Interviewer: The target is a tetratricopeptide repeat protein from Bacteroides stercoris: MKWFILSFIGVLLWSCQGKTSSGTDGDEQVSVPDTVLAYKYKESGKKKSANGNQHGAIDDYTKAICFNPNYDTAYHNRGVVKAAIGDYNGAISDYNKAIEIIRKYVFRRTWI

The starting nanobody, numbered sequentially rather than by an antibody scheme, is: QVQLVESGGGLVRPGGSLRLSCAASGSISNFNILGWYRQAPGKQRELVARIAKYGIIDYADSVKGRFTISRDNAKNAVYLQMNSLKPEDTAVYYCNALSFNGPEEDYWGQGTQVTVSS

Predicted starting complex, target first:
């Protein structure tokens, strides 16, 4: 019951916070991305979009981003779906984030 | 997992052109950054050109205006068109593919020799 309440509240409030690697409640430690789970949600969102479930796709891409905040593909795909349902400002914001992630990674890779 | 094989290198006169190809053994559409690097004798490996998702392309200053990177996702290939070649372009050219959609994956080809000489 207590764990269930934390999980429910966490879904509403912490959907962009990871719990996967800390193992300690109440820590303010930066969460380590769960890239495997993020990939699963990105693939699920892609399937939902292909089947016409655009809001379900956005939710899944949002979960993918929550588990991996540097997931440029999830941002880009969420932007495509947001544009398709007329959320053009949301789409532009997501596209800009995808580009920002790539640019940061490109600058980091100049140090080989 | 993914193999990269370069081709199109060789001997060319100054002012000549070459087109390098990099064939991937799998899909390149999911790689975040694809690129060409080169290493001349006695020098460190350096960036030549890279093409990232979302239209991001970057060139070394020494090759701007002479070299063009492109990709063909249907053929799983990356290309480097090299025009107006100079002796200082002589090097082994390496294809590189980088993914960070999951665990970071960084793939390199074995290289192809480009020699610009009279």

Designer: All structures and binding outcomes here are computed predictions, and none has been measured.

Interviewer: What happens in the first trial, with Y54N and L98Y in the binder?

Designer: Y54, in CDR2, hydrogen-bonds to target D72 and nestles against target H76, A98, I99 and I102. L98, in CDR3, rests on target Y105 and R109. Predicted affinity is much lower, with no reliable bound arrangement. Losing the ring at 54 could be responsible, as could crowding at 98.

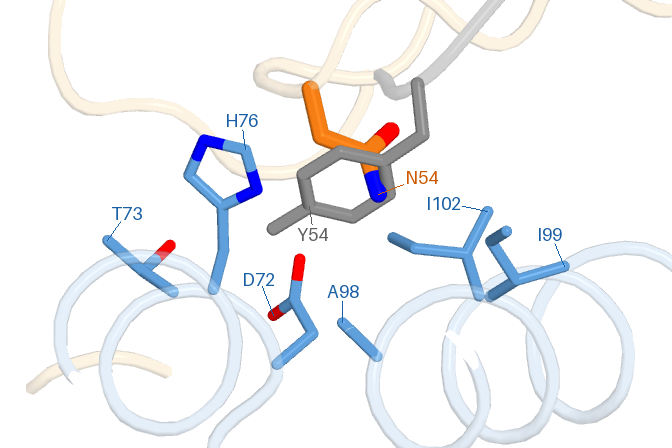
Y54N beside target D72, H76 and I102, with the old side chain gray, the new one orange and target residues blue. In every panel, a dashed line is a polar contact in that particular model; a bond that most other predictions lack is treated as absent in the text.

Interviewer: What about Y54V, F100L and N101Y?

Designer: Besides Y54, this changes two CDR3 residues: F100 lies against target I102 and Y105, while N101 touches target Y71 and hydrogen-bonds to T73. The modelled interaction gets far weaker. The binder's placement is uncertain, so I cannot apportion the loss.

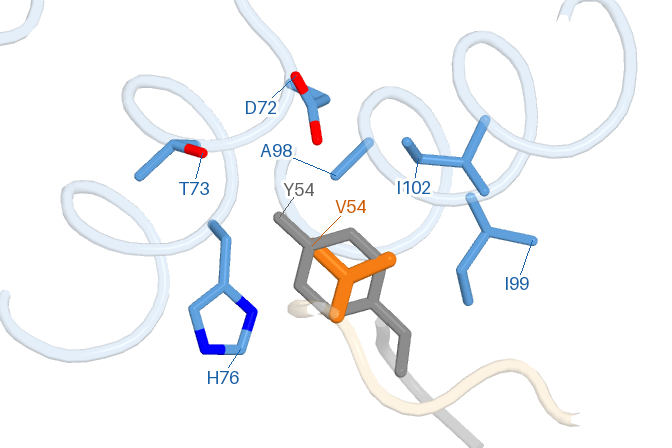
Y54V near target D72, H76 and I99.

Interviewer: And F100Y with E104A?

Designer: F100 contacts target I102 and Y105, and E104 in CDR3 hydrogen-bonds to target Y105 and forms a salt bridge with R109. The predicted effect is negative. No dependable structure emerges, though alanine could keep neither polar bond.

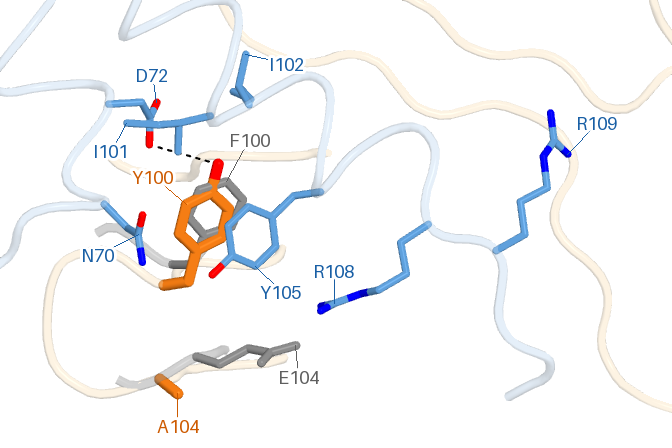
F100Y and E104A with target I102, Y105 and R109.

Interviewer: How do Y54L, F100L and E104W fare?

Designer: The two original rings share target I102, and E104 pairs with target R109. These substitutions are expected to reduce affinity sharply, and the new contacts are unresolved. Hydrophobic side chains alone apparently cannot replace this set.

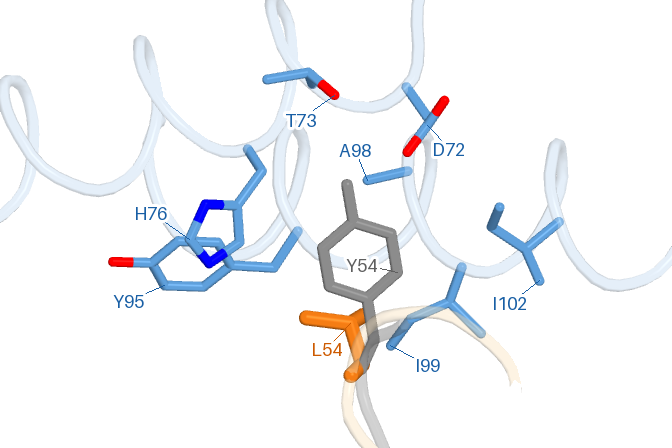
Y54L, laid onto the parent's pose, among target D72, H76 and I102.

Interviewer: What do Y54R and D106G do?

Designer: Y54 bonds to target D72, and D106 in CDR3 forms a salt bridge with target R109. Predicted affinity is far lower. Arginine could in principle pair with that target aspartate, but no convincing complex supports it.

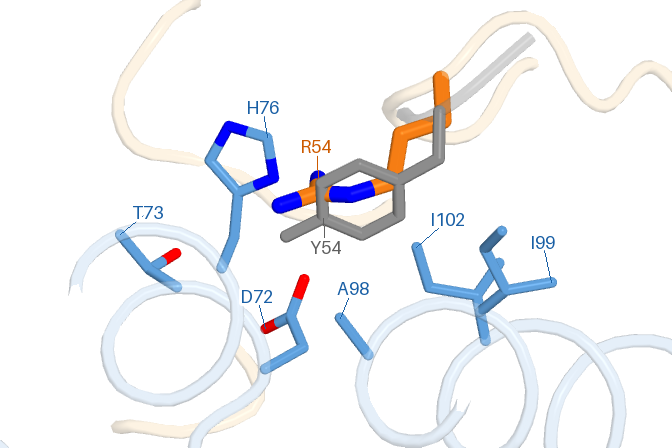
Y54R near target D72, T73 and H76.

Interviewer: And Y54P with L98N?

Designer: Y54 covers target A98, I99 and I102, while L98 meets target Y105 and R109. The modelled interaction gets much weaker, without a trustworthy pose. Both substitutions probably give up nonpolar contact, and proline may distort CDR2. The starting design is still the parent.

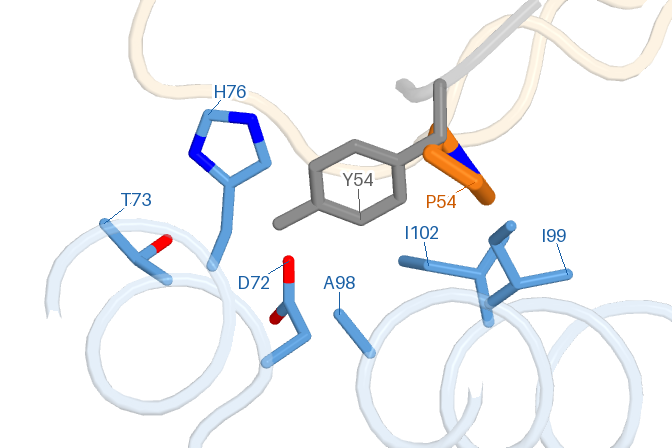
Y54P, superimposed on the parent's pose, with target A98, I99 and I102.

Interviewer: What about N101D alone?

Designer: N101 touches target Y71 and hydrogen-bonds to T73. Predicted affinity is higher, and this becomes the parent. The aspartate forms a salt bridge with target K42 and a hydrogen bond to Y71, while still touching T73. It probably helps by adding a complementary charge with almost no change in size.

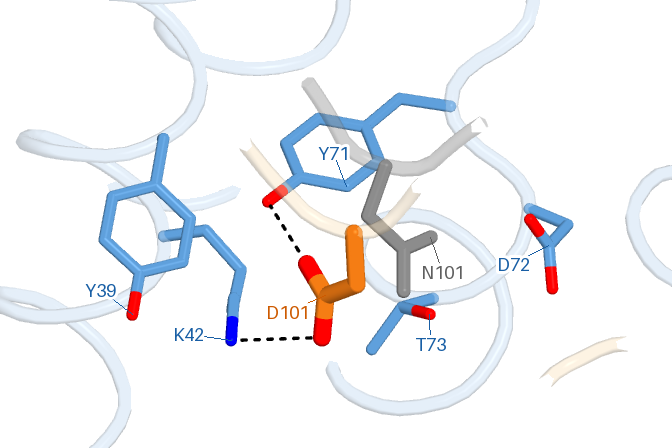
N101D with target K42, Y71 and T73.

Interviewer: How does that parent respond to N32Y, I56V and D106N?

Designer: N32 in CDR1 hydrogen-bonds to target D72, I56 in CDR2 leans on target I102, R103 and V106, and D106 now has no steady partner. The predicted effect is negative. Y32 keeps the hydrogen bond, but the binder shifts toward target F107. Binder I33 loses target Y105 and binder K53 loses target T73, which may outweigh the gains.

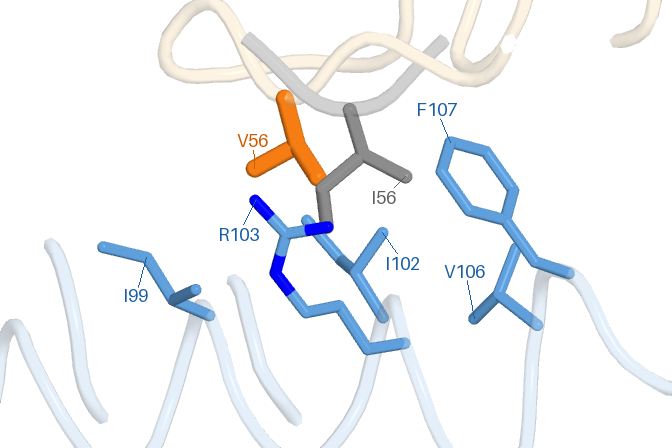
I56V beside target I99, I102, R103 and F107.

Interviewer: Suppose I56V comes with G102P and D106E instead?

Designer: I56 has those same contacts, G102 in CDR3 grazes target Y39 and Y71, and D106 is unengaged. Predicted affinity is about the same, so the parent stays. Valine keeps isoleucine's partners and adds target F107, proline meets target T35, V36 and Y39, and glutamate finds no lasting partner. The extra contacts bring no evident benefit.

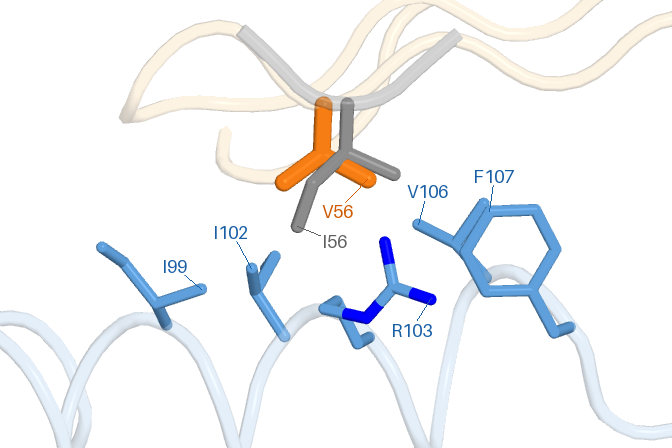
I56V with target I102, R103, V106 and F107.

Interviewer: And D106V by itself?

Designer: Binder D106 has no stable target contact, and the predicted effect is neutral. Valine makes none either, although binder E104 regains its salt bridge with target R109. The aspartate seems dispensable here, but the substitution is not kept.

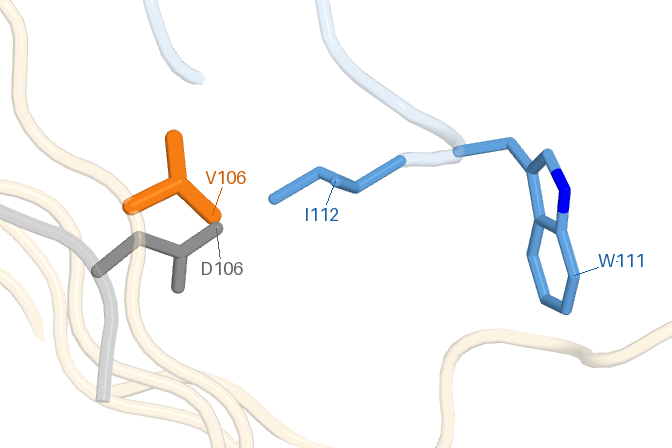
D106V with target W111 and I112.

Interviewer: What comes of I33R, Y54D and D101T?

Designer: I33 in CDR1 touches target Y105, Y54 sits between target D72 and I102, and D101 pairs with target K42. The modelled interaction gets far weaker, with no well-defined complex. Plausible causes include placing an acid beside target D72 and removing the charge at binder position 101.

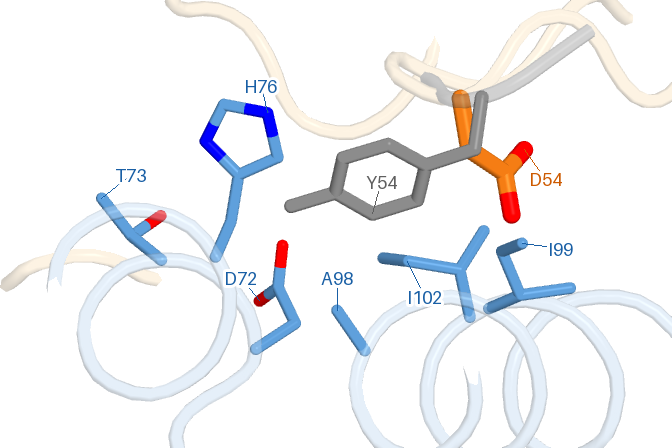
Y54D, overlaid on the parent's pose, near target D72, H76 and I102.

Interviewer: What about I56T and D101E?

Designer: I56 contacts target I102, R103 and V106, and D101 bonds to target K42 and Y71. The pair is expected to reduce affinity greatly, and the binder cannot be placed reliably. Threonine is less hydrophobic and glutamate may be too long, but this trial cannot separate them.

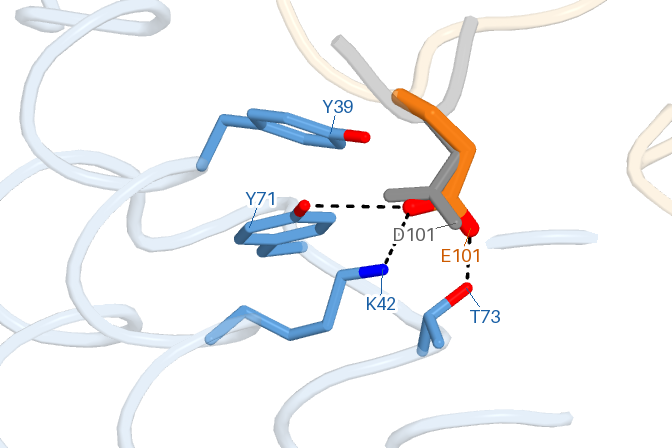
D101E beside target Y39, K42 and Y71.

Interviewer: And Y54H with F100W?

Designer: Both original rings touch target I102, with F100 also against target Y105. Predicted affinity is much lower. There is no credible pose to inspect, but keeping both positions aromatic is evidently insufficient.

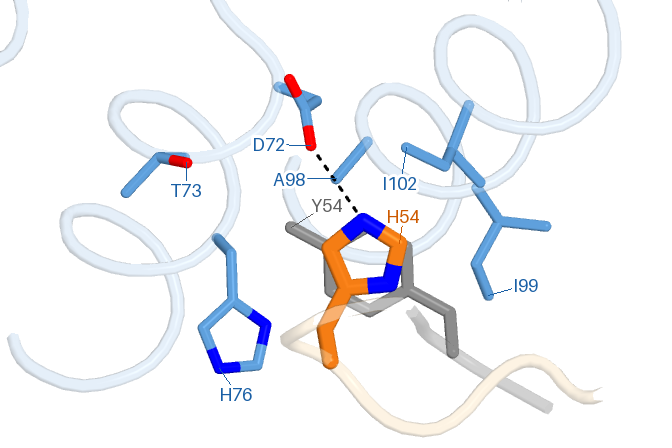
Y54H among target D72, H76 and I102.

Interviewer: How about L98I and D101S?

Designer: L98 rests on target Y105, and D101 pairs with target K42. The modelled interaction gets weaker. Isoleucine preserves its contact, and S101 hydrogen-bonds to target T73 and, through backbone, to Y71. The lost salt bridge is a likely cause, though binder I56 and D58 also lose target V106.

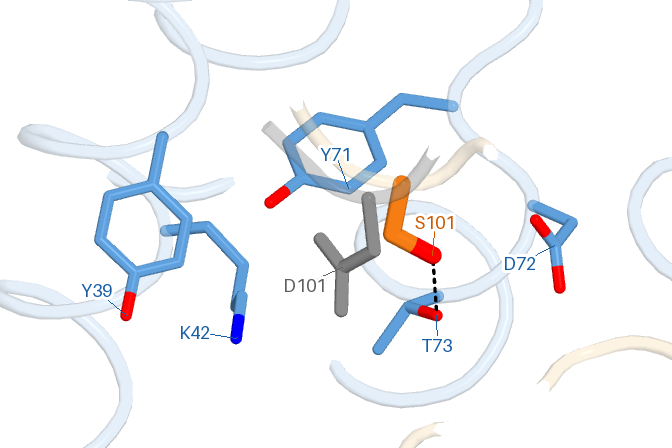
D101S with target K42, Y71 and T73.

Interviewer: What does I56E do alone?

Designer: I56 lies across target I102, R103 and V106. The predicted effect is strongly negative. Glutamate gains a salt bridge with target R103, but the binder moves, separating its N32 from target D72 and its I33 from target Y105. A new charge pair apparently cannot repay disturbing this largely nonpolar fit.

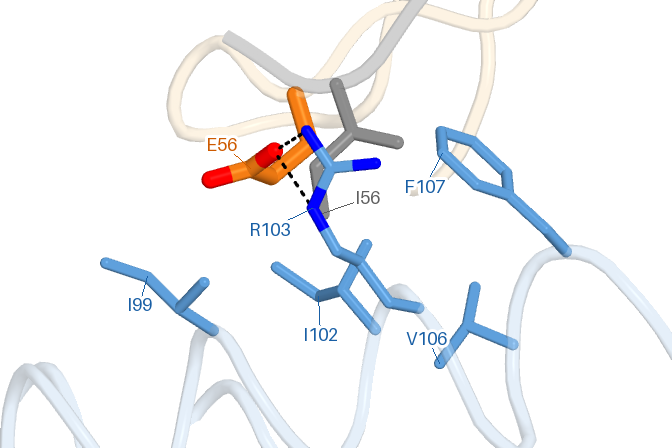
I56E near target I102, R103 and F107.

Interviewer: And Y54K alone?

Designer: Y54 hydrogen-bonds to target D72 and fits against H76, A98, I99 and I102. Predicted affinity is far lower, with no reliable pose. This isolates position 54, and agrees with every combination that replaced it. I infer that the site favors tyrosine's broad ring together with its hydrogen bonding.

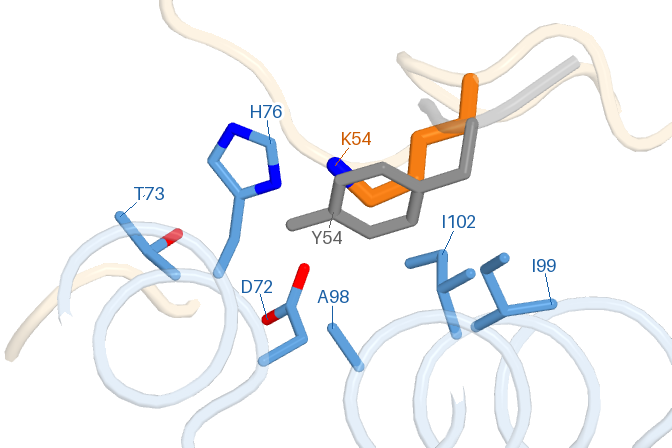
Y54K with target D72, H76, A98, I99 and I102.

Interviewer: What happens with D58N and E105K?

Designer: D58 in CDR2 touches target V106, while E105 in CDR3 has no steady contact. The pair is expected to enhance affinity, and both join the parent. N58 hydrogen-bonds to the backbone of target V106 and touches F107, while K105 remains unengaged. Binder Y37 also reaches target I112, and binder P103 meets target V36. The amide's ability to donate a hydrogen bond may help, but so might the altered overall charge.

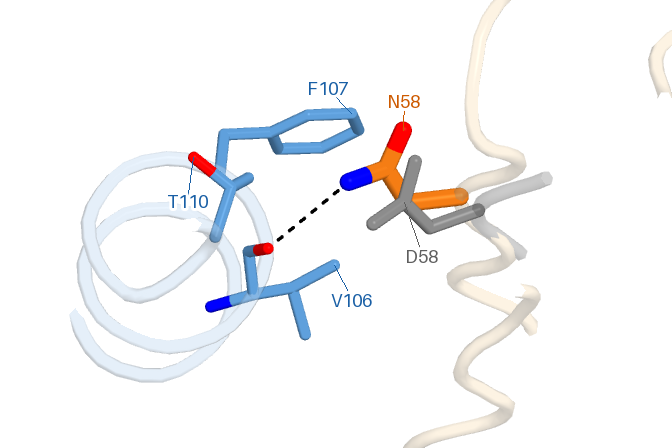
D58N beside target V106, F107 and T110.

Interviewer: And R50N with D106E?

Designer: R50 in CDR2 hydrogen-bonds to the backbone of target Y105, V106 and R109, while D106 lacks a stable partner. The modelled interaction gets stronger, so both carry forward. N50 only brushes the target, but E106 forms a salt bridge with target R109, which also gains hydrogen bonds from binder Y37 and N96 and contact with binder L98. D106E made no such bridge earlier, so removing the bulky, positive R50 may let the target's arginine settle in.

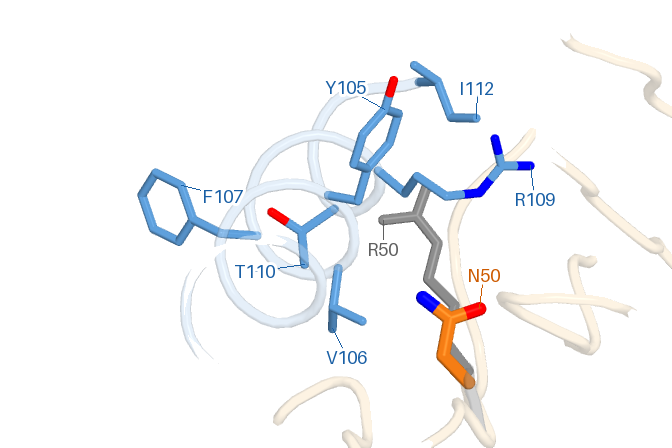
R50N with target Y105, V106 and R109.

Interviewer: What about L34M, K53N and F100K?

Designer: L34 in CDR1 has no steady target contact, K53 in CDR2 hydrogen-bonds to target T73, and F100 lies on target I102 and Y105. Predicted affinity is higher, and all three are kept. K100 forms a salt bridge with target D72 and hydrogen-bonds to target Y105 and the N70 backbone. M34 stays unengaged and N53 makes only glancing contact, while binder N32 picks up the bond to target T73. Lysine plausibly fits because its chain still lies along target Y105 while its tip reaches polar partners, though its contribution is not isolated.

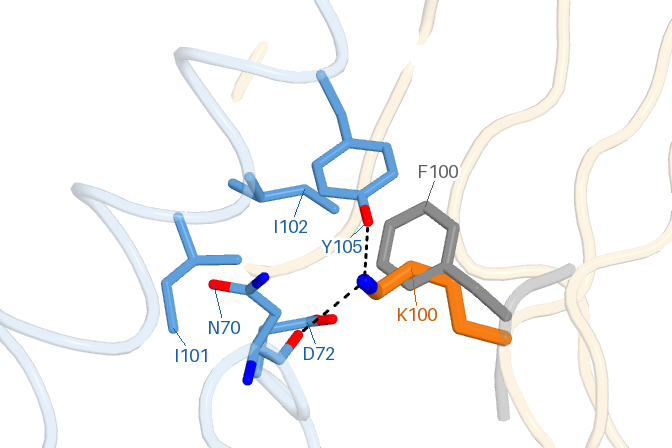
F100K with target N70, D72 and Y105.

Interviewer: Which design is best overall?

Designer: The one carrying L34M, R50N, K53N, D58N, F100K, N101D, E105K and D106E. Its modelled interface is confident, and its predicted affinity is far higher than the starting design's: QVQLVESGGGLVRPGGSLRLSCAASGSISNFNIMGWYRQAPGKQRELVANIANYGIINYADSVKGRFTISRDNAKNAVYLQMNSLKPEDTAVYYCNALSKDGPEKEYWGQGTQVTVSS

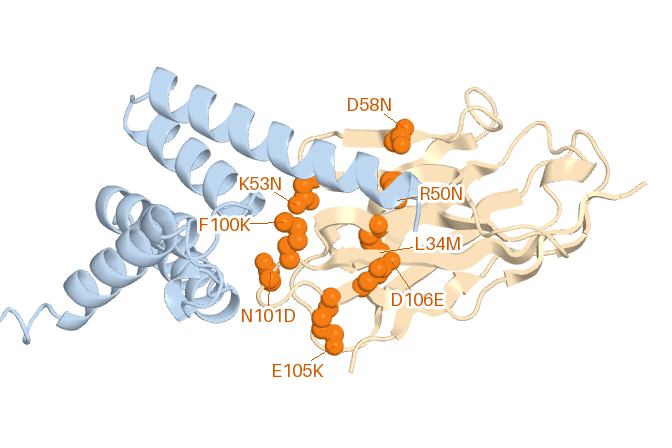
The final complex, with the target pale blue, the binder pale orange and side chains that differ from the start as orange spheres.

Interviewer: What does this target want from a binder?

Designer: The predictions favor tyrosine at binder position 54, bonded to target D72 and tucked against H76, A98, I99 and I102. Nonpolar side chains at binder positions 33, 56 and 98 cover the target helix from I102 to R109.

Around that core, they favor matched charges. The clearest is a short acid at 101 for target K42. Lysine at 100 for target D72 and glutamate at 106 for target R109 have support only in combinations, as do the neutral asparagines at 50 and 58.

They argue against replacing binder Y54, putting an acid at 56 and, less directly, changing D101. Extra contacts are not expected to help if they pull the binder away from its existing partners.